Editing a minibinder against an Ochrophyta peptidylprolyl isomerase

The target is a peptidylprolyl isomerase from Ochrophyta, or possibly one domain of it.

Target sequence: MAPKTVTDKVIFAIRELKDFRGSSRQAIAKYLKSEFGFQNPAQLKKVFKAAVIKGLLVQNGQSFKVKGEEYEDTSPKVTIEELVEGDGDFASHGDLVEMSYVGKLDSGHTFDSAKSFKFTLGAGDVIKGWDQGIDGMRVGGERKLVVPSSLGYGQKGSKPDIPPGATLHFKVRLISKE

Starting binder sequence: MKTPEEYGKIVKDLYEKYVKKGKMPPPLFISEEVFERFLNGEYDTERGQLLLKQYAEKVKKYLKKQ

Here is the predicted structure of the unmutated complex.
Amino acid sequence: MAPKTVTDKVIFAIRELKDFRGSSRQAIAKYLKSEFGFQNPAQLKKVFKAAVIKGLLVQNGQSFKVKGEEYEDTSPKVTIEELVEGDGDFASHGDLVEMSYVGKLDSGHTFDSAKSFKFTLGAGDVIKGWDQGIDGMRVGGERKLVVPSSLGYGQKGSKPDIPPGATLHFKVRLISKE
Amino acid sequence: MKTPEEYGKIVKDLYEKYVKKGKMPPPLFISEEVFERFLNGEYDTERGQLLLKQYAEKVKKYLKKQ
Repeated sequence: MAPKTVTDKVIFAIRELKDFRGSSRQAIAKYLKSEFGFQNPAQLKKVFKAAVIKGLLVQNGQSFKVKGEEYEDTSPKVTIEELVEGDGDFASHGDLVEMSYVGKLDSGHTFDSAKSFKFTLGAGDVIKGWDQGIDGMRVGGERKLVVPSSLGYGQKGSKPDIPPGATLHFKVRLISKE
Repeated sequence: MKTPEEYGKIVKDLYEKYVKKGKMPPPLFISEEVFERFLNGEYDTERGQLLLKQYAEKVKKYLKKQ
């Protein structure tokens, strides 16, 4: 059913954007411009305000959802299996962590390993899957990480060992933190 | 022995000679994109030096296996 009112267009846009965090004003405005040719910021501001007051939309910070609707989080995530919890302190963003690891491809080929590697957690100095997968480990803990390519080396891969789009499998141990 | 600046030059040379040309893998923990940001001075000196030192050691071990 084609939306007729600006309010109906906003609701339609939120449903089509399917952002599990909610849709921002800018994302909705962009959608209305591209799909309906609508460009009236003053009217749109009034529509958002009225729709929230009427209970059609729920606002959370800078984003909006249609009341009662939730959307799947489809963003890529590292799969984490806790092998050993550990009994030391928790690692968090900003900590200098020391890790041992073995990294393998789906084929079982080991592309990298180390008995000791140090980096600052959460600083973007390592592949995204590591900043995600190591956060919250305790010293002495071990995890198995399955890192999708978007959180690893992507469609580009890394010659010679890591082909385009490769999923990476890690066994990691948190040795120390400071 | 080596200053942090000297390590940086050595690792940059090894990266460009071997990794960028696909002759050896980068460290799993540094993608080409992240490493180029690093080489352009986007990391603090102490943190960067630790990463560069560890990268240089890994390249050295890789080359000895050849």

Every structure and binding outcome described here is a computed prediction, and none has been measured.

Round 1 makes the edit Phe29Thr in a loop of the binder, and it is predicted to strengthen binding. Phe29 lies against the target's Phe117 and Val126, with a backbone-to-backbone hydrogen bond to Val126. Thr29 instead meets the target's Tyr101 and Trp130, and the backbone bond shifts to Ile127. The binder's Leu50 loses its packing with the target's Lys118. A smaller side chain seems to let the loop settle differently among the aromatic rings. Thr29 is carried forward.

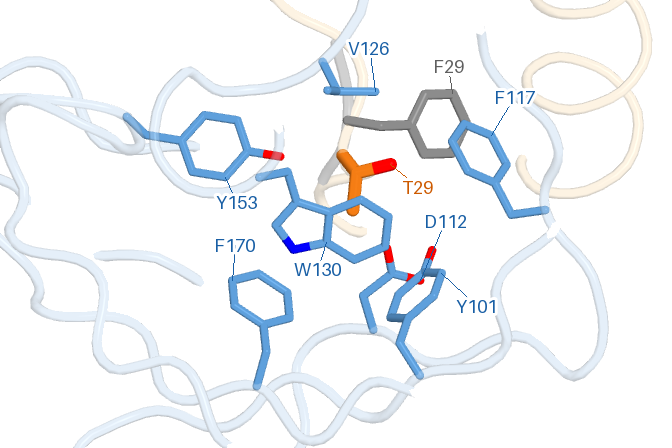
Phe29Thr near the target's Tyr101, Phe117, Val126 and Trp130, with the old side chain in gray, the new one in orange and target residues in blue. The close-ups each come from a single predicted structure, whose polar contacts are dashed; a bond that most other predictions lack is treated as absent in the text.

Round 2 pairs Leu50Val with Lys58Met, both in the binder's third helix. The variant is predicted to bind more weakly than the best design so far. Leu50 only grazes the target's Leu96 and Lys118, whereas Lys58 forms a salt bridge with the target's Asp112 and hydrogen bonds to Tyr101 and the Ser113 backbone. The variant cannot be placed reliably, so its contacts are unknown. Methionine lacks the charged amino group behind those bonds, a plausible cause, though the two edits cannot be separated. Neither is kept.

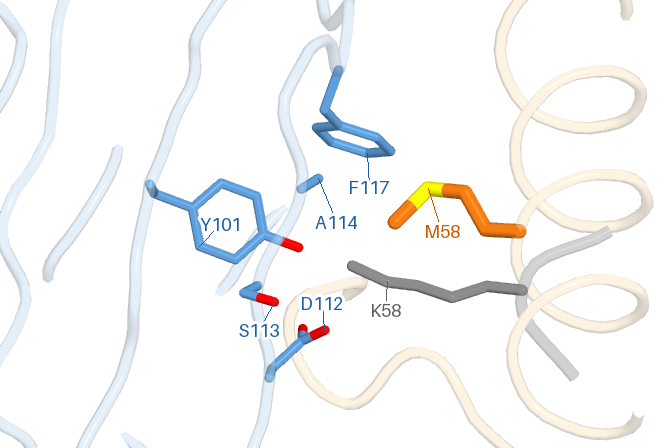
Lys58Met beside the target's Tyr101, Asp112 and Ser113.

In round 3, Leu50Phe and Leu51Trp enter the same helix, and together they are predicted to weaken binding greatly. Beforehand, Leu51 rests against the target's Asp125 and Leu50 sits at the fringe of the interface. Afterward, no dependable binding arrangement emerges. Two large rings may be more than the space between helix and target can hold. Both leucines stay.

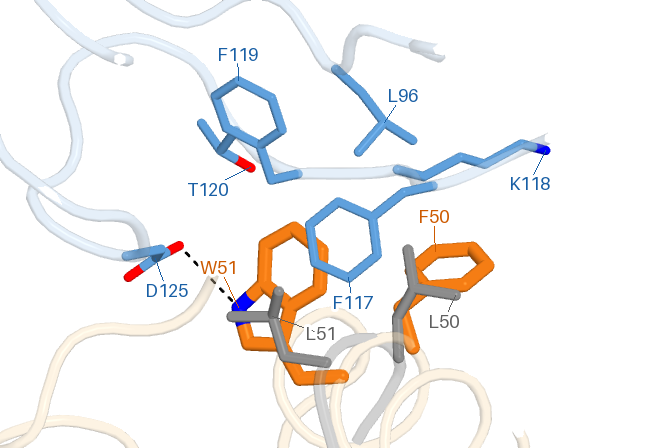
Leu50Phe and Leu51Trp with the target's Leu96, Phe117, Lys118 and Asp125.

Round 4 combines Pro27Arg and Thr29Ile in the binder's loop, giving a design predicted to bind much more tightly. Pro27 lies against the target's Phe111, Tyr153 and Ile162. Arg27 retains the Tyr153 contact and adds a hydrogen bond from its backbone to Ser158. Ile29 keeps the backbone bond with the target's Ile127 and the contact with Trp130, while exchanging Tyr101 for Phe117 and Phe170. The binder's Leu28 and Lys58 also gain packing, against the target's Asp112 and Phe117 respectively.

Isoleucine branches close to the backbone, as threonine does, but is entirely nonpolar, which should suit an aromatic pocket. Replacing proline may also free the loop to adjust. The credit belongs to the pair, and both edits are carried forward.

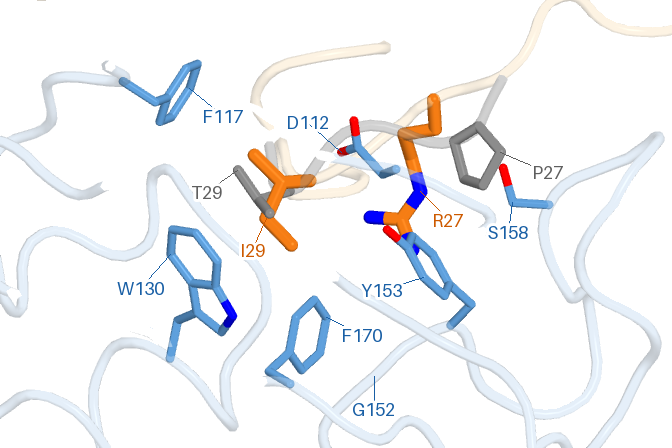
Pro27Arg and Thr29Ile among the target's Phe117, Trp130, Tyr153, Ser158 and Phe170.

Round 5 introduces Met24Leu and Arg27Leu into the loop, and predicted binding weakens. Met24 and Leu24 both merely skim the target near Lys159. The change at binder position 27 is larger: leucine loses the target's Tyr153 and Ser158 and only brushes Asp112. The binder's Pro25 gains the target's Pro160, but the packing that Leu28 and Lys58 acquired in round 4 disappears. The contacts point toward Arg27Leu as the cause without isolating it. Both edits are dropped.

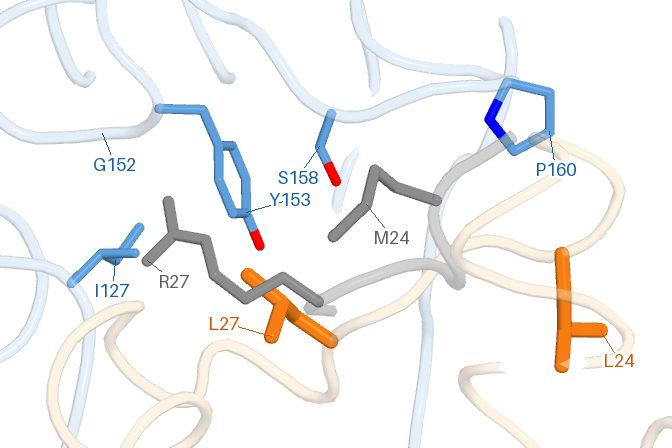
Met24Leu and Arg27Leu near the target's Tyr153, Ser158 and Pro160.

Round 6 tries Ile30Lys, which is predicted to weaken binding sharply. Ile30, also in the loop, makes only light contact with the target's Phe117, Asp125, Val126 and Ile127, and the lysine variant has no trustworthy placement. Such light contacts do not explain so large a loss. A charge may be unwelcome beside this mostly nonpolar patch, or isoleucine may support the loop's shape. Ile30 remains.

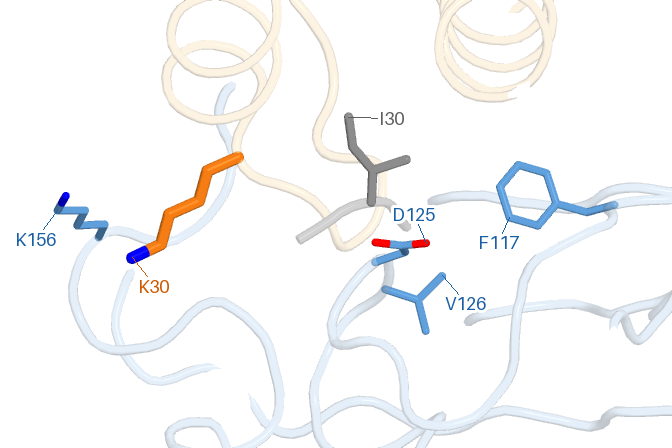
Ile30Lys, with the variant laid onto the earlier design's pose, near the target's Phe117, Asp125 and Val126.

With Ile29Phe, round 7 restores the starting residue at that position, and the result is predicted to bind far more weakly. Ile29 reaches the target's Phe117, Trp130 and Phe170 and pairs its backbone with Ile127. Phe29 holds on to Phe117 alone, and the binder's Lys58 loses its own contact with that ring. As round 1 suggested, phenylalanine seems too bulky to seat well here, even though it is hydrophobic. Ile29 is retained.

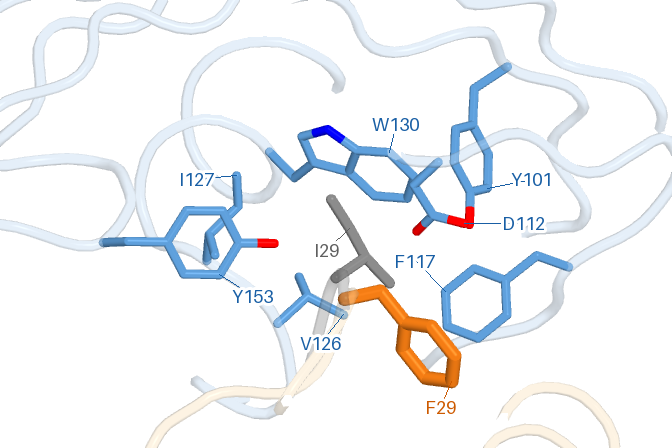
Ile29Phe with the target's Phe117, Ile127 and Trp130.

Round 8 places Leu50Asp and Leu51Tyr in the third helix. A large drop in binding is predicted. Asp50 makes no persistent contact with the target. Tyr51 trades Leu51's contact with the target's Phe117 for Phe119, stays against Asp125, and adds hydrogen bonds to Asp125 and the Thr120 backbone. Meanwhile the binder's Arg27 loses its bond to the target's Ser158, and Arg47 comes away from Thr120. New hydrogen bonds do not guarantee a gain. As in round 3, a ring at position 51 may crowd the helix, but position 50 changes both times too. The edits are discarded.

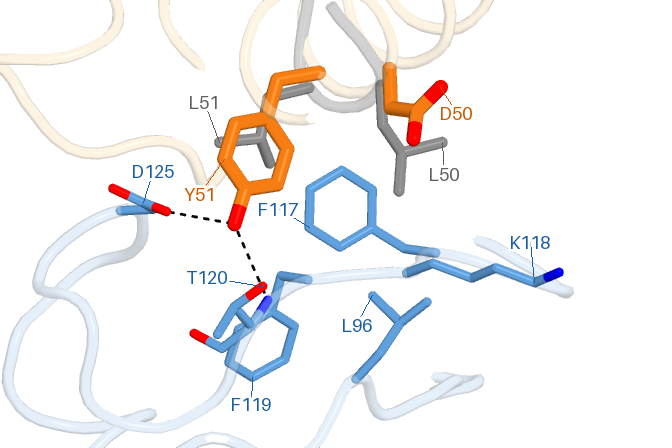
Leu50Asp and Leu51Tyr beside the target's Phe117, Phe119, Thr120 and Asp125.

The edit in round 9 is Ile29Gln, and it is predicted to weaken binding. Gln29 preserves the contacts with the target's Trp130 and Phe170 and the backbone bond with Ile127, swaps Phe117 for Tyr101, and hydrogen bonds to Asp112 and Tyr153. Other contacts shuffle: the binder's Pro26, Leu28 and Leu50 find new partners, while Arg27 and Lys58 each lose a hydrogen bond and Leu28 leaves the target's Asp112. Burying an amide means stripping away its water, a cost the new bonds may not repay. Isoleucine stays.

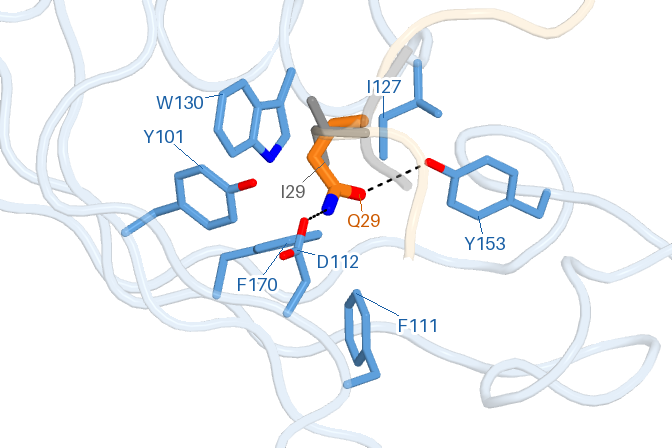
Ile29Gln among the target's Tyr101, Asp112, Trp130, Tyr153 and Phe170.

Round 10 makes Arg27Gln, which leaves predicted binding about the same. Like arginine, glutamine lies against the target's Tyr153 and bonds to Ser158 through its backbone. A positive charge therefore appears unnecessary here, and a long, neutral polar side chain can serve. With no clear gain, Arg27 is kept.

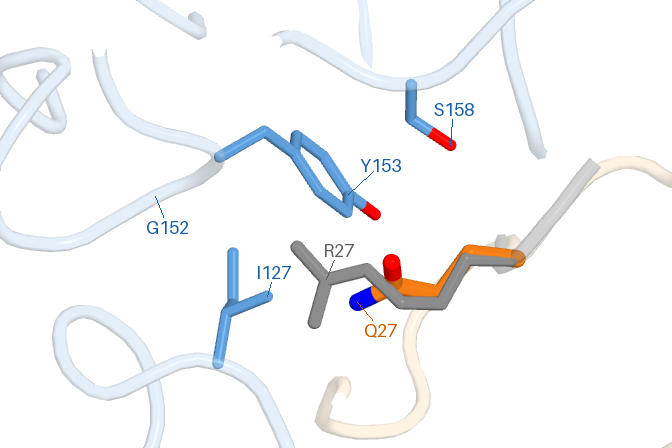
Arg27Gln next to the target's Tyr153 and Ser158.

In round 11, Gln54Glu in the third helix makes little difference to predicted binding. Both residues lean on the target's Phe117 and Lys118 and hydrogen bond to the Lys118 backbone, and the binder's Arg47 picks up a contact with the target's Ala123. No salt bridge to Lys118 appears, so the shared shape probably matters more than the charge. Gln54 stays.

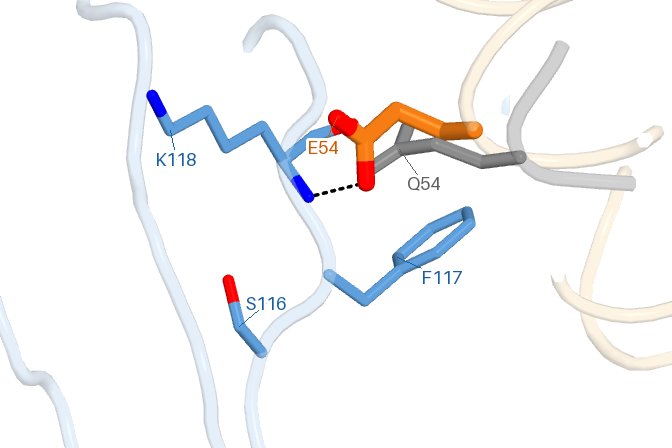
Gln54Glu against the target's Phe117 and Lys118.

Round 12 tests Arg27Glu, and this variant is predicted to bind much more weakly. The contacts with the target's Tyr153 and Ser158 vanish, leaving Glu27 in faint contact with Asp112. Since the similarly shaped glutamine is tolerated, the negative charge is the likely problem, perhaps through repulsion by the target's Asp112 or Asp161. The edit is not adopted.

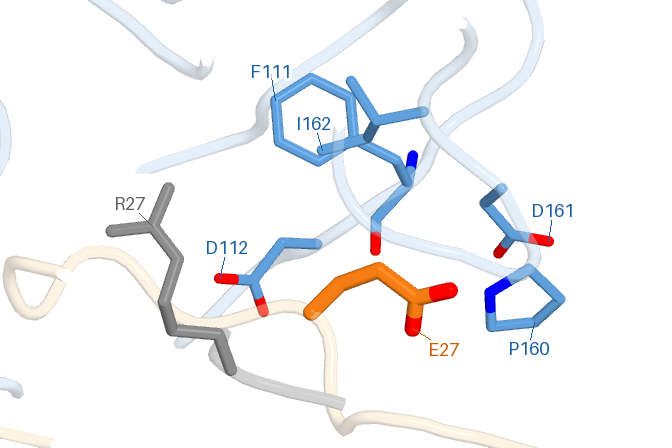
Arg27Glu, with the old binder laid onto the new pose, near the target's Phe111, Asp112 and Asp161.

Round 13 brings Arg47Lys and Leu50Gln to the third helix, and predicted binding is essentially unchanged. Arg47 lies against the target's Thr120 and forms a salt bridge with Asp125, whereas Lys47 just skirts Gly94 and Thr120. Gln50 makes firmer contact with the target's Lys118 than leucine does, and the binder's Arg27 loses its bond to the target's Ser158. Either the lost bonds contribute little or the new contact offsets them. Neither edit is carried forward.

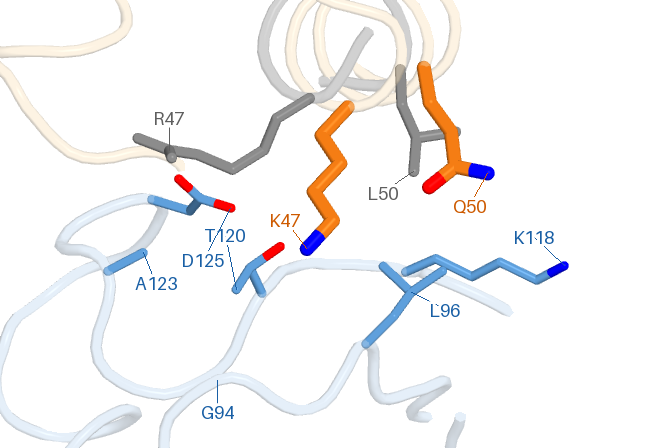
Arg47Lys and Leu50Gln with the target's Gly94, Lys118, Thr120 and Asp125.

Round 14 makes the loop edit Pro26Arg, which is predicted to strengthen binding. Pro26 only brushes the target's Ser158, Lys159 and Pro160, while Arg26 forms a backbone hydrogen bond to Ser158. The binder's Pro25 settles against the target's Pro160 and Asp161, and Ile29 takes over from Leu28 in making a backbone bond to Tyr153. A salt bridge between the binder's Glu32 and the target's Lys156 is lost. Because the new bond comes from the backbone, the gain may owe more to removing proline's rigid ring than to arginine's charge. Arg26 joins the best design so far.

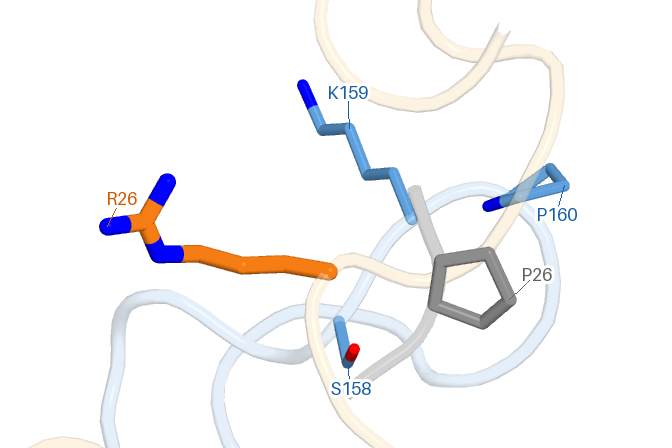
Pro26Arg beside the target's Ser158, Lys159 and Pro160.

Round 15 substitutes Ile29Asp, and binding is predicted to weaken severely. In the best design so far, Ile29 nestles among the target's Tyr101, Val126, Trp130 and Phe170, with backbone bonds to Ile127 and Tyr153. The aspartate variant yields no reliable complex. Burying a negative charge among aromatic rings, near the target's own Asp112, is probably too costly. Ile29 remains.

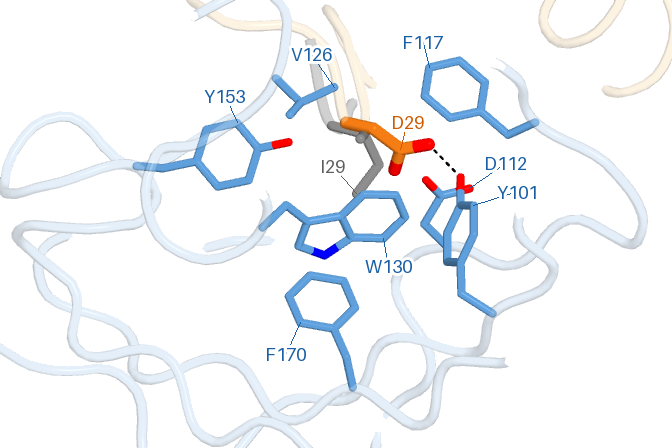
Ile29Asp with the target's Tyr101, Asp112, Val126, Trp130 and Phe170.

In round 16, the loop edit Pro25Ile is predicted to weaken binding. Pro25 rests on the target's Pro160 and Asp161, but Ile25 finds no lasting partner. The binder's Leu28 and Glu32 recover the bonds lost in round 14, and Ile29 shifts from the target's Val126 to Phe117, while Arg26 and Lys58 lose hydrogen bonds to the target's Ser158 and Tyr101. This proline may hold a useful bend, so removing proline does not help everywhere in the loop. Pro25 is kept.

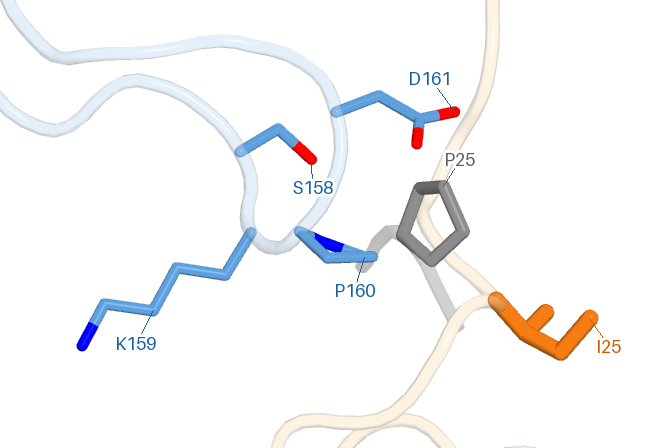
Pro25Ile near the target's Ser158, Pro160 and Asp161.

Round 17 makes Ile29Tyr, and the variant is predicted to bind far more weakly. Tyr29 keeps the backbone bond with the target's Ile127 and spreads across Tyr101, Phe111, Asp112, Ile127, Trp130, Tyr153 and Phe170, but loses Val126 and the backbone bond to Tyr153. The binder's Arg27 gains a salt bridge with the target's Asp112 while leaving Tyr153, and Pro25 and Arg26 lose their hold on the target's Asp161 and Ser158 respectively. The large ring appears to win its contacts by displacing the neighbouring loop. The edit is set aside.

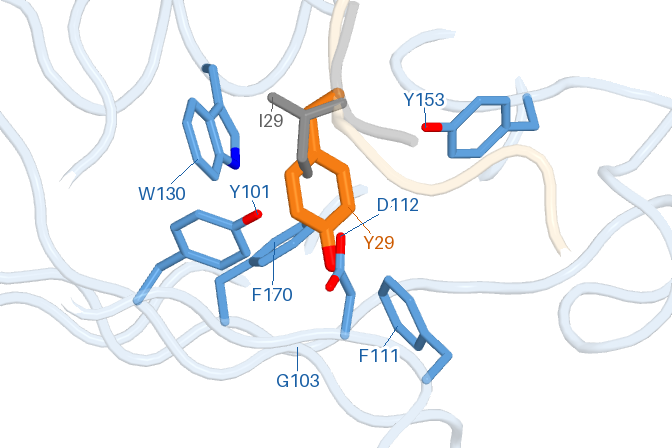
Ile29Tyr among the target's Tyr101, Phe111, Asp112, Trp130, Tyr153 and Phe170.

The best design overall is the one from round 14, which differs from the start by Pro26Arg, Pro27Arg and Phe29Ile. It is predicted to bind much more tightly than the starting binder, and its interface is modelled with confidence.

Final binder sequence: MKTPEEYGKIVKDLYEKYVKKGKMPRRLIISEEVFERFLNGEYDTERGQLLLKQYAEKVKKYLKKQ

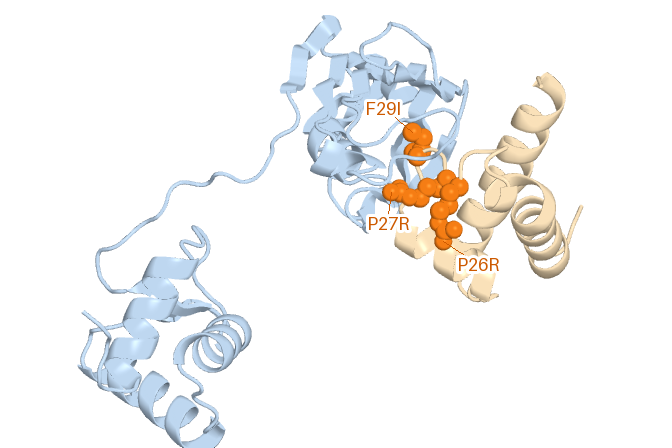
The whole final complex, with the target in pale blue, the binder in pale orange and the side chains that differ from the start as orange spheres.

For this target, the predictions favor a binder loop that places a compact, branched, nonpolar residue in the pocket formed by the target's Tyr101, Val126, Trp130 and Phe170. Isoleucine at binder position 29 does this while its backbone bonds to the target's Ile127 and Tyr153. Aromatic rings and aspartate fare much worse there, and glutamine also falls short. Around it, the predictions favor proline at 25, arginine over proline at 26, arginine or glutamine but not glutamate at 27, and isoleucine over lysine at 30.

On the binder's third helix, the predictions favor keeping Leu51 against the target's Phe117 and Asp125, and Lys58 paired with the target's Asp112, although both are changed only alongside position 50. Position 54 accepts glutamine or glutamate, and Lys47 with Gln50 is tolerated, but two bulky rings at 50 and 51 are best avoided. The binder's Ser31 and Tyr62 add hydrogen bonds near the target's Asp125 and Asp161, though neither is tested by an edit. Throughout, the predictions favor side chains that fit and leave the loop well seated over larger or more polar ones that simply add contacts.